Editing a minibinder against a cystatin-like protein

The target is a cystatin-like protein from Callorhinchus milii: MANKWLWLSIAFSVAFCHPSTDDQPMVGVAIRIDPTSAEAQKAAQYAMKEYNKNCNSSYLLNMISIVSAKSQIVAGLKYYLTVQVEETNCLCGSNGTLEHCSPRYGGYGKVLLCDFQVYYIPWLDSVELIASNCQA

The starting binder is an 89-residue minibinder: SEELRAVERMMRRVARQYKKAMRAIAALLERVRDQLRMISPSDREGRRELIRSARQLKRIMAREKRAYARDSRMLEEMRREVLEELAAQ

Here is the predicted structure of the unmutated complex.
């Protein structure tokens, strides 16, 4: 009885954890989507959070707007996002949250364009920032 | 019994995960079919890529169906064994 229960727990964990996307060729076509759509906003918010978390910039960046968005259906969804961002007065790695940060130059300063690629697999609840590039 | 309840909880979880996967994959497949209807007939490479995307989604869907069938059979066997042990007590 006890050994069978242990086996049931192990078997459930192992047998029912399987990925459904073991082939990842670049297929499909990147097609423009509405930058104001919920899916574009959600993908951009994720990308900004991951970019800031990785301290890719000395100051936390705040999203101003999504300039353009495309999606590509490739065993999931791949988003191509161009996002207008600004530097905040919060240093990366501080205990501050972005919502308590102000524009670093009072809103009159440096604005950057960031290109992100986000890969989302809805049935696995898997999301990943696979490319980022921010330039003035 | 705790064992029976654990097996039945896992059966419900596997079914929910399967339903979620089938709905999500089907929705993406419909988006690809819509893209095929809207793409220019002269864009031959784009059409080939959309057909490949649809085939990939169909393969994933078939794989999920097979995995669910396997998992369901395993869980039904486990449930039967637990019930037999309870009846022997």
């Amino acid at each position: 009885m006890a050994n069978k229960w242990l086996w049931l727990s192990i078997a459930f964990s192992v047998a029912f954890c399987h990925p459904s996307t073991d082939d990842q060729p670049m297929v499909g076509v990147a097609i423009r989507i509405d930058p104001t759509s919920a899916e574009a906003q959600k993908a951009a918010q994720y990308a900004m959070k991951e970019y800031n978390k990785n301290c890719n910039s000395s100051y936390l960046l705040n999203m101003i707007s999504i300039v353009s968005a495309k999606s590509q259906i490739v065993a999931g969804l791949k988003y191509y996002l161009t996002v207008q961002v600004e530097e905040t007065n919060c240093l990366c790695g501080s205990n501050g949250t972005l919502e308590h940060c102000s524009p670093r130059y009072g809103g009159y300063g440096k604005v950057l364009l960031c290109d992100f690629q986000v890969y989302y697999i809805p049935w696995l609840d898997s999301v990943e920032l696979i490319a980022s590039n921010c330039q003035a | 019994s705790e064992e029976l309840r654990a097996v039945e909880r896992m059966m419900r979880r596997v079914a929910r995960q399967y339903k979620k996967a089938m709905r999500a994959i089907a929705a993406l497949l419909e988006r690809v079919r819509d893209q095929l209807r809207m793409i220019s007939p002269s864009d031959r490479e784009g059409r080939r890529e959309l057909i490949r995307s649809a085939r990939q989604l169909k393969r994933i869907m078939a794989r999920e169906k097979r995995a669910y069938a396997r998992d369901s059979r395993m869980l039904e066997e486990m449930r039967r064994e637990v019930l037999e042990e309870l009846a022997a007590q």

The binder's two helices lie against a largely nonpolar site. It includes the target's strand residues Ile73 and Leu77, the Ala75 and Gly76 loop between them, nearby Trp123, and a second loop containing Val27 to Val29. The target's Glu39 and Asp125 offer negative charges, and its N-terminal region also meets the binder.

All structures and binding effects here are model predictions, not experimental findings. Each trial edits the parent sequence, meaning the best binder so far, and is compared with it.

Trial 1. What does E64A+A67E do in helix 2?

Result: Predicted affinity rises, and the pair is carried forward. The binder's Glu64 only grazes the target's His18, and Ala67 has no steady contact. Afterward, Ala64 brushes the target's Cys17 and Glu67 its Phe16. The pose shifts, and the binder's Glu81 loses its salt bridge to the target's Lys4. These faint contacts do not explain the gain, and neither edit can be credited alone.

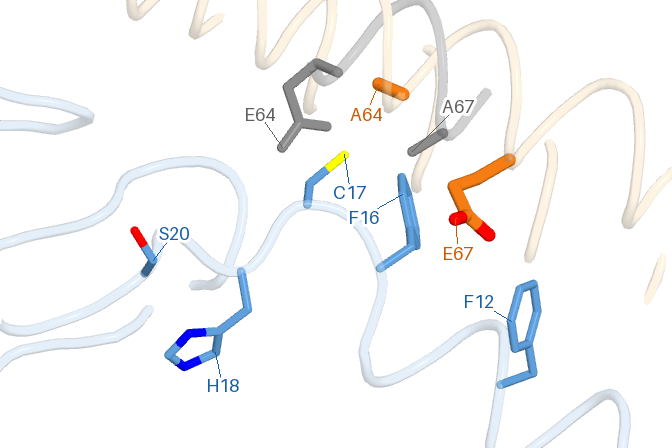
E64A+A67E near the target's Phe16, Cys17 and His18, with old side chains gray, new ones orange and target residues blue. Throughout, dashed lines are the polar contacts of just the one model drawn; the text follows the consensus of the predictions, so the two can differ.

Trial 2. How does E3D, near the start of helix 1, fare?

Result: Predicted affinity holds steady, so the parent sequence stays. In the current pose, neither Glu3 nor the shorter Asp3 has a lasting contact with the target, and the negative charge is preserved.

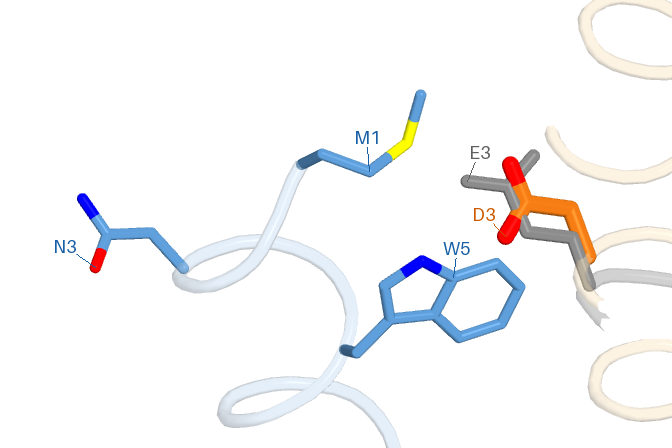
E3D with the target's Met1, Asn3 and Trp5.

Trial 3. What follows from L28N in helix 1?

Result: Predicted affinity falls sharply, and the edit is dropped. The binder's Leu28 nestles against the target's Ile73, Gly76, Leu77 and Trp123. With Asn28, the binder cannot be placed with confidence. Asparagine is close to leucine in size, but its polar amide is probably a poor partner for this greasy patch.

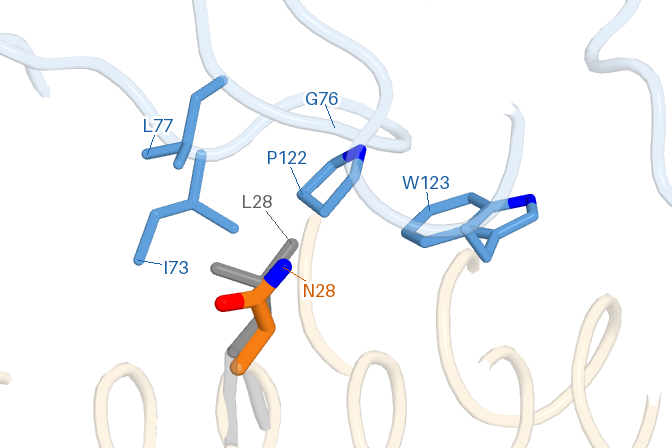
L28N, overlaid on the parent sequence's pose, with the target's Ile73, Gly76, Leu77 and Trp123.

Trial 4. What is the effect of K20L in helix 1?

Result: Predicted affinity falls, and lysine stays. The binder's Lys20 forms a salt bridge with the target's Asp125, whereas Leu20 finds no steady partner. The binder's Gln56 also loses its hydrogen bond to the backbone of the target's Ala75. Leucine cannot pair with a carboxylate, which likely accounts for part of the loss.

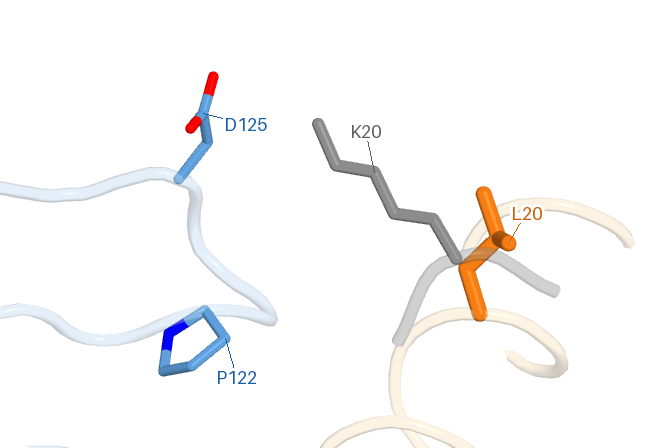
K20L beside the target's Pro122 and Asp125.

Trial 5. What happens with L28F?

Result: There is a large fall in predicted affinity, and the edit is discarded. Leucine's fit against the target's Ile73, Gly76, Leu77 and Trp123 gives way to an uncertain pose. Phenylalanine is also hydrophobic, so that property alone seems insufficient. Its broad, rigid ring may not fit the space.

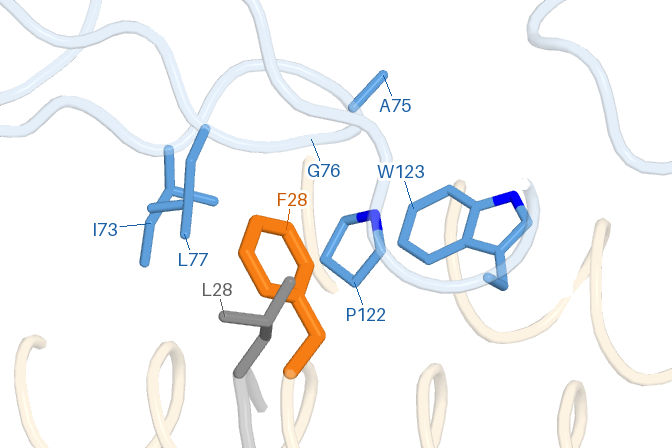
L28F among the target's Ile73, Gly76, Leu77 and Trp123.

Trial 6. How does the binder respond to R13H in helix 1?

Result: Predicted affinity is essentially unchanged, and the parent sequence stands. Neither Arg13 nor His13 engages the target steadily. The binder's Gln56 gains a contact with the target's Asp23, without evident benefit.

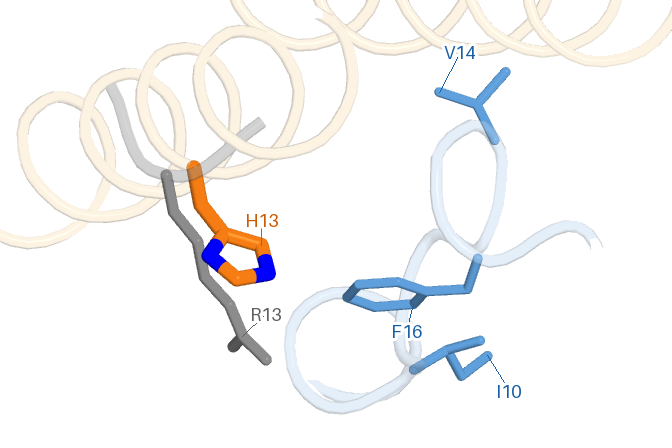
R13H with the target's Ile10, Val14 and Phe16.

Trial 7. What comes of R63N in helix 2?

Result: Predicted affinity stays level, and the edit is not kept. The binder's Arg63 donates a hydrogen bond to the backbone of the target's His18, while the shorter Asn63 makes no steady contact. Elsewhere, the binder's Met10, Ala64 and Val82 settle against the target's Ser9, Phe16 and Trp5, respectively. Either the hydrogen bond contributes little or the new packing offsets its loss.

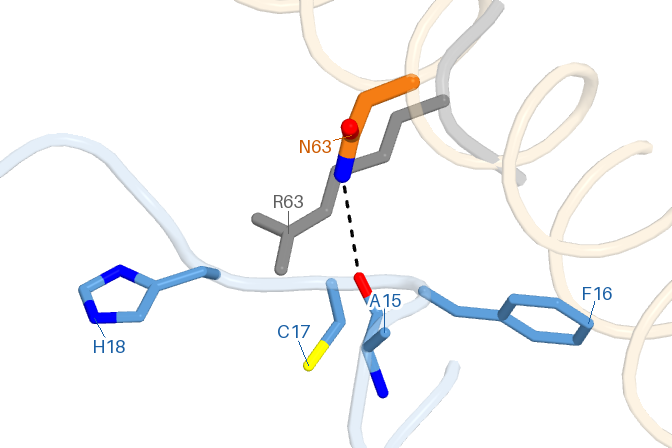
R63N near the target's Phe16, Cys17 and His18.

Trial 8. What does L28H+M74L do, with an edit in each helix?

Result: Predicted affinity falls steeply, and both edits are dropped. No reliable pose emerges. The binder's Met74 has no steady target contact in the parent sequence, so suspicion rests on replacing the well-packed Leu28 with a polar ring. That agrees with the earlier edits at position 28, although this pair does not isolate the cause.

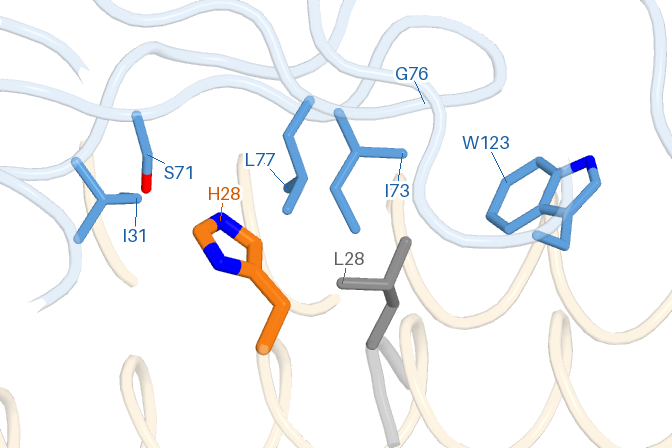
L28H with the target's Ile73, Gly76, Leu77 and Trp123.

Trial 9. Where does A6Q in helix 1 leave the design?

Result: Predicted affinity is about the same, and alanine is retained. Glutamine adds length and hydrogen-bonding groups, but like Ala6 it forms no persistent contact with the target.

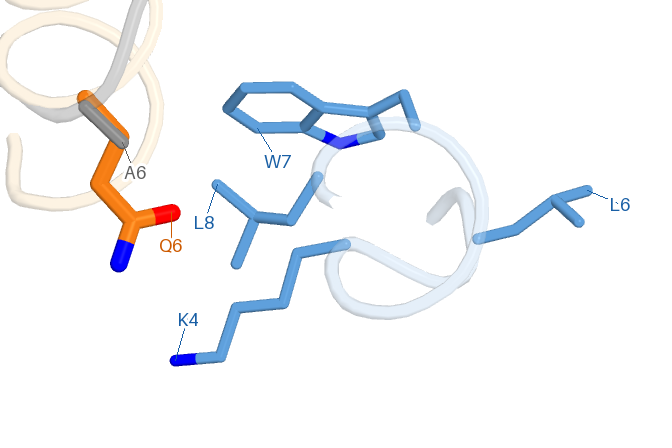
A6Q near the target's Lys4, Leu6, Trp7 and Leu8.

Trial 10. How does Q17L+R31I in helix 1 turn out?

Result: The pair causes a large fall in predicted affinity and is set aside. The binder's Arg31 forms a salt bridge with the target's Glu39, hydrogen-bonds to its Ser71 and rests on its Ile73. Ile31 keeps only the Ile73 contact. The binder's position 17 merely trades a light touch on the target's Ser13 for one on Val14.

The binder's Glu49 and Gln56 also lose their hydrogen bonds to the backbone of the target's Gly28 and Ala75, respectively. Losing arginine, which combines a nonpolar stem with a charged tip, is the likelier cause, but the edits are not tested separately.

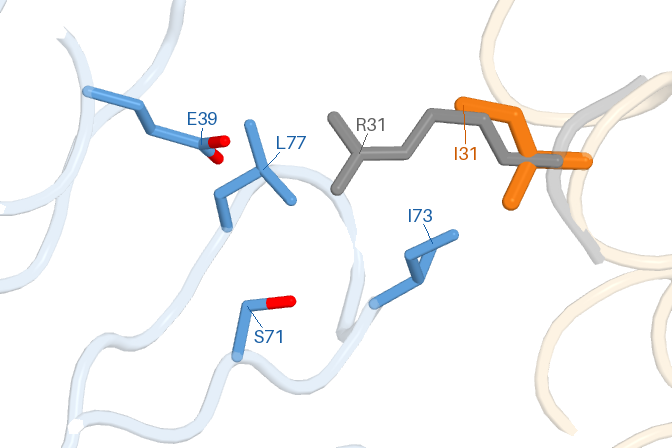
R31I with the target's Glu39, Ser71 and Ile73.

Trial 11. What follows from E49T+L75M in helix 2?

Result: Predicted affinity falls, so neither edit is kept. The binder's Glu49 lies against the target's Gly28, and their backbones share a hydrogen bond. Thr49 touches the target's Val27, Gly28 and Val29 but loses that bond, perhaps because branching close to the backbone alters the approach. The binder's position 75 has no steady contact before or after. This points toward position 49 and suggests that broader packing need not make up for a lost bond.

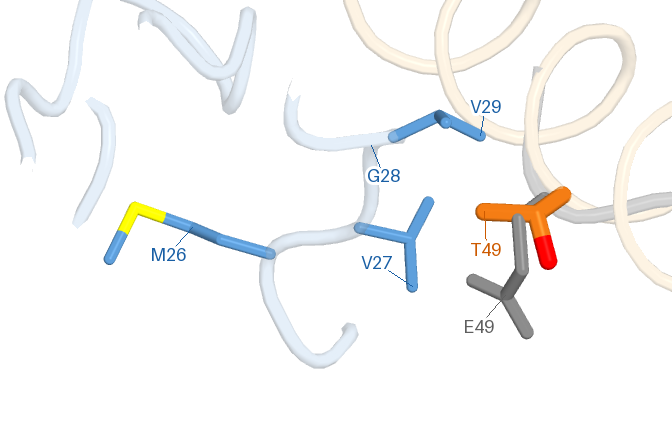
E49T beside the target's Met26 to Val29 loop.

Trial 12. What is the effect of L28Y+S53T?

Result: Predicted affinity falls a long way, and the parent sequence remains. Besides replacing Leu28, this pair changes the binder's Ser53 in helix 2, which touches the target's Val27 and hydrogen-bonds to its Ile73 backbone. The variant has no dependable pose. Given the phenylalanine result, tyrosine's bulk could be enough to explain this, so threonine at position 53 cannot be judged.

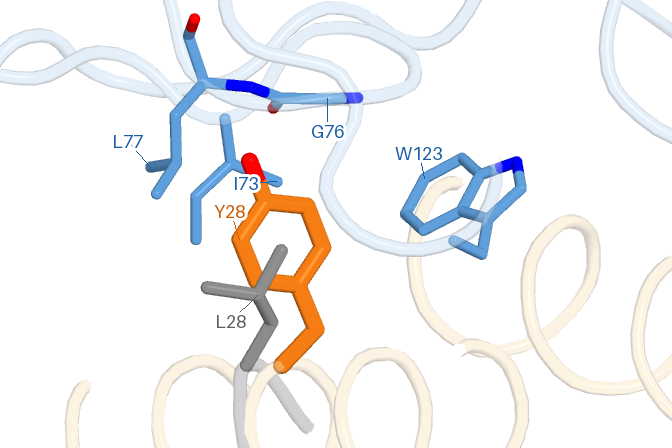
L28Y with the target's Ile73, Gly76, Leu77 and Trp123.

Trial 13. What happens with Q56K+L57I in helix 2?

Result: Predicted affinity falls heavily, and the pair is dropped. The binder's Gln56 rests on the target's Ala75 and hydrogen-bonds to its backbone. Lys56 still touches Ala75 and gains the target's Met26 and a salt bridge with its Asp22, but loses the hydrogen bond. The binder's Leu57 grazes the target's Ile73, Ala75 and Trp123, while Ile57 grazes only Ile73.

The binder's Glu49 also loses its backbone bond to the target's Gly28 and picks up the target's Val27, which the binder's Arg52 leaves. Whichever edit is responsible, the new salt bridge apparently cannot offset the disturbance along both loops.

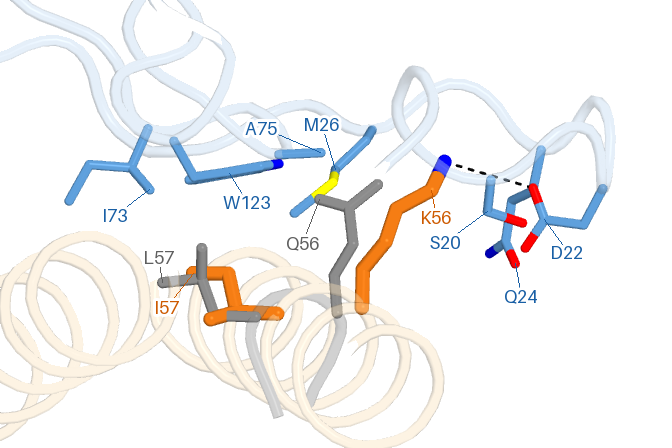
Q56K+L57I with the target's Asp22, Met26, Ile73, Ala75 and Trp123.

Trial 14. How does S53A fare?

Result: Predicted affinity falls, and serine stays. Removing the hydroxyl eliminates the hydrogen bond to the target's Ile73 backbone. Ala53 also leaves the target's Val27 and only skims its Gly28 and Ile73, while the binder's Leu28 loses contact with Ile73. The serine thus seems to help seat the neighboring hydrophobic packing.

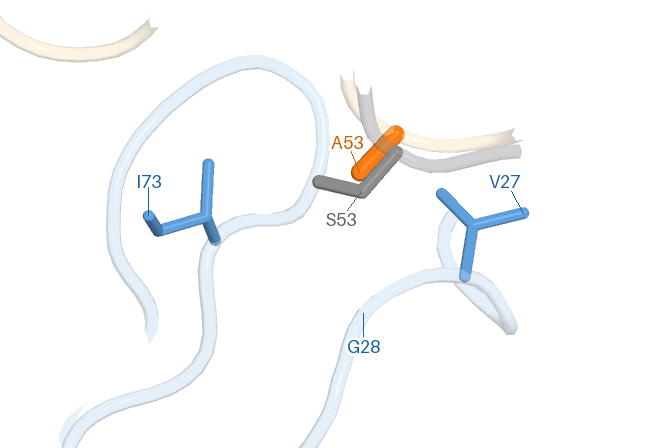
S53A with the target's Val27, Gly28 and Ile73.

Trial 15. What comes of L28T?

Result: The fall in predicted affinity is large, and leucine stays. With Thr28 the pose is again uncertain. Threonine is shorter and partly polar, so it probably cannot fill leucine's place against the target's Ile73, Gly76, Leu77 and Trp123.

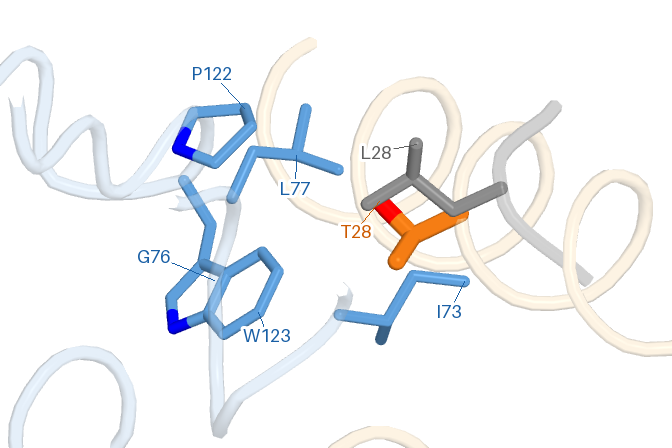
L28T among the target's Ile73, Gly76, Leu77 and Trp123.

Trial 16. What does E49Q do?

Result: Predicted affinity rises, and this variant becomes the parent sequence. Like Glu49, Gln49 lies against the target's Gly28 and keeps the backbone hydrogen bond, so the contacts do not explain the gain. A neutral amide may be easier than a carboxylate to place beside this nonpolar loop. Neutrality is not a guarantee, since the Thr49 variant loses the bond and fares worse.

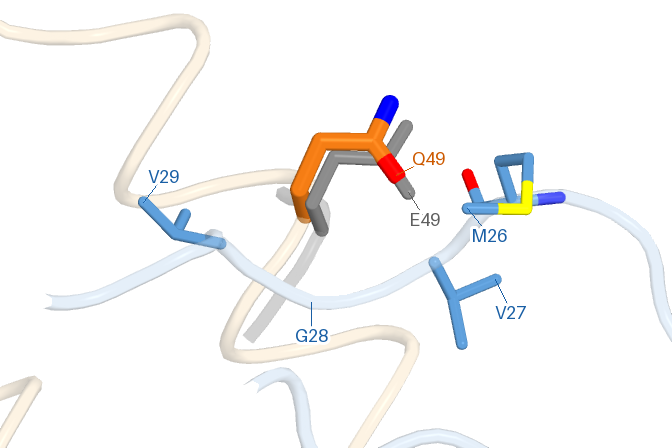
E49Q beside the target's Met26 to Val29 loop.

Trial 17. How does the binder respond to Q49N?

Result: Predicted affinity rises again, and the edit is kept. Asn49 preserves glutamine's packing and backbone bond with the target's Gly28 and adds contact with its Met26. The binder's Arg52 gains a hydrogen bond to the Met26 backbone, while its Ala6 loses a contact with the target's Trp5. The shorter amide may let this loop settle more snugly against helix 2.

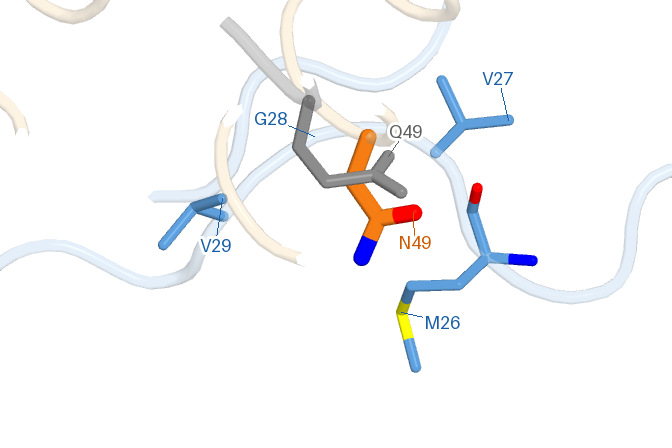
Q49N beside the target's Met26 to Val29 loop.

The best design overall carries E49N+E64A+A67E. Its interface is modelled with confidence, and its predicted affinity is far above that of the start. Its sequence is: SEELRAVERMMRRVARQYKKAMRAIAALLERVRDQLRMISPSDREGRRNLIRSARQLKRIMARAKREYARDSRMLEEMRREVLEELAAQ

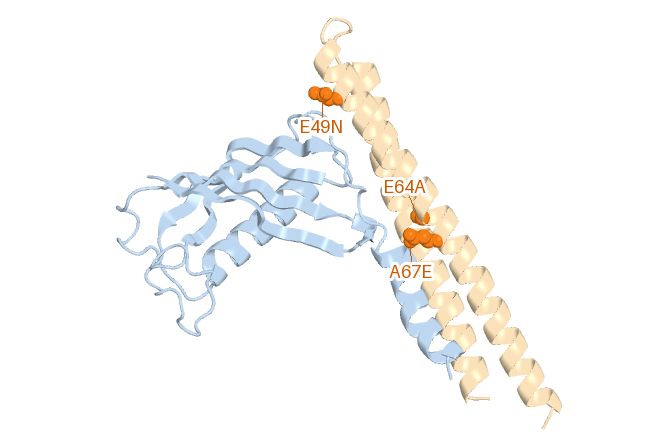
The whole final complex, with the target pale blue, the binder pale orange and side chains that differ from the start as orange spheres.

For this target, the predictions favor leucine at binder position 28, set against the target's Ile73, Gly76, Leu77 and Trp123. Every polar or aromatic replacement tried there leaves the pose uncertain. The binder's Ala21, Ala24, Ile25 and Ile60 also cover the target's Trp123, though they are untested. Around this patch, the predictions favor positive side chains: Lys20 for the target's Asp125 and, on less direct evidence, Arg31 for its Glu39. Variants with hydrophobic residues at either position fare worse.

Along helix 2, they favor hydrogen bonds to the target's backbone, from the binder's Ser53 to Ile73, from Gln56 to Ala75, and from the main chain of position 49 to Gly28. Position 49 does best with a neutral amide, especially asparagine. Ala64 and Glu67 are supported only as a pair, and the edits tried at positions 3, 6, 13 and 63 make little difference. Above all, the predictions favor keeping Leu28 and avoiding edits that trade those backbone bonds for extra packing or a new salt bridge.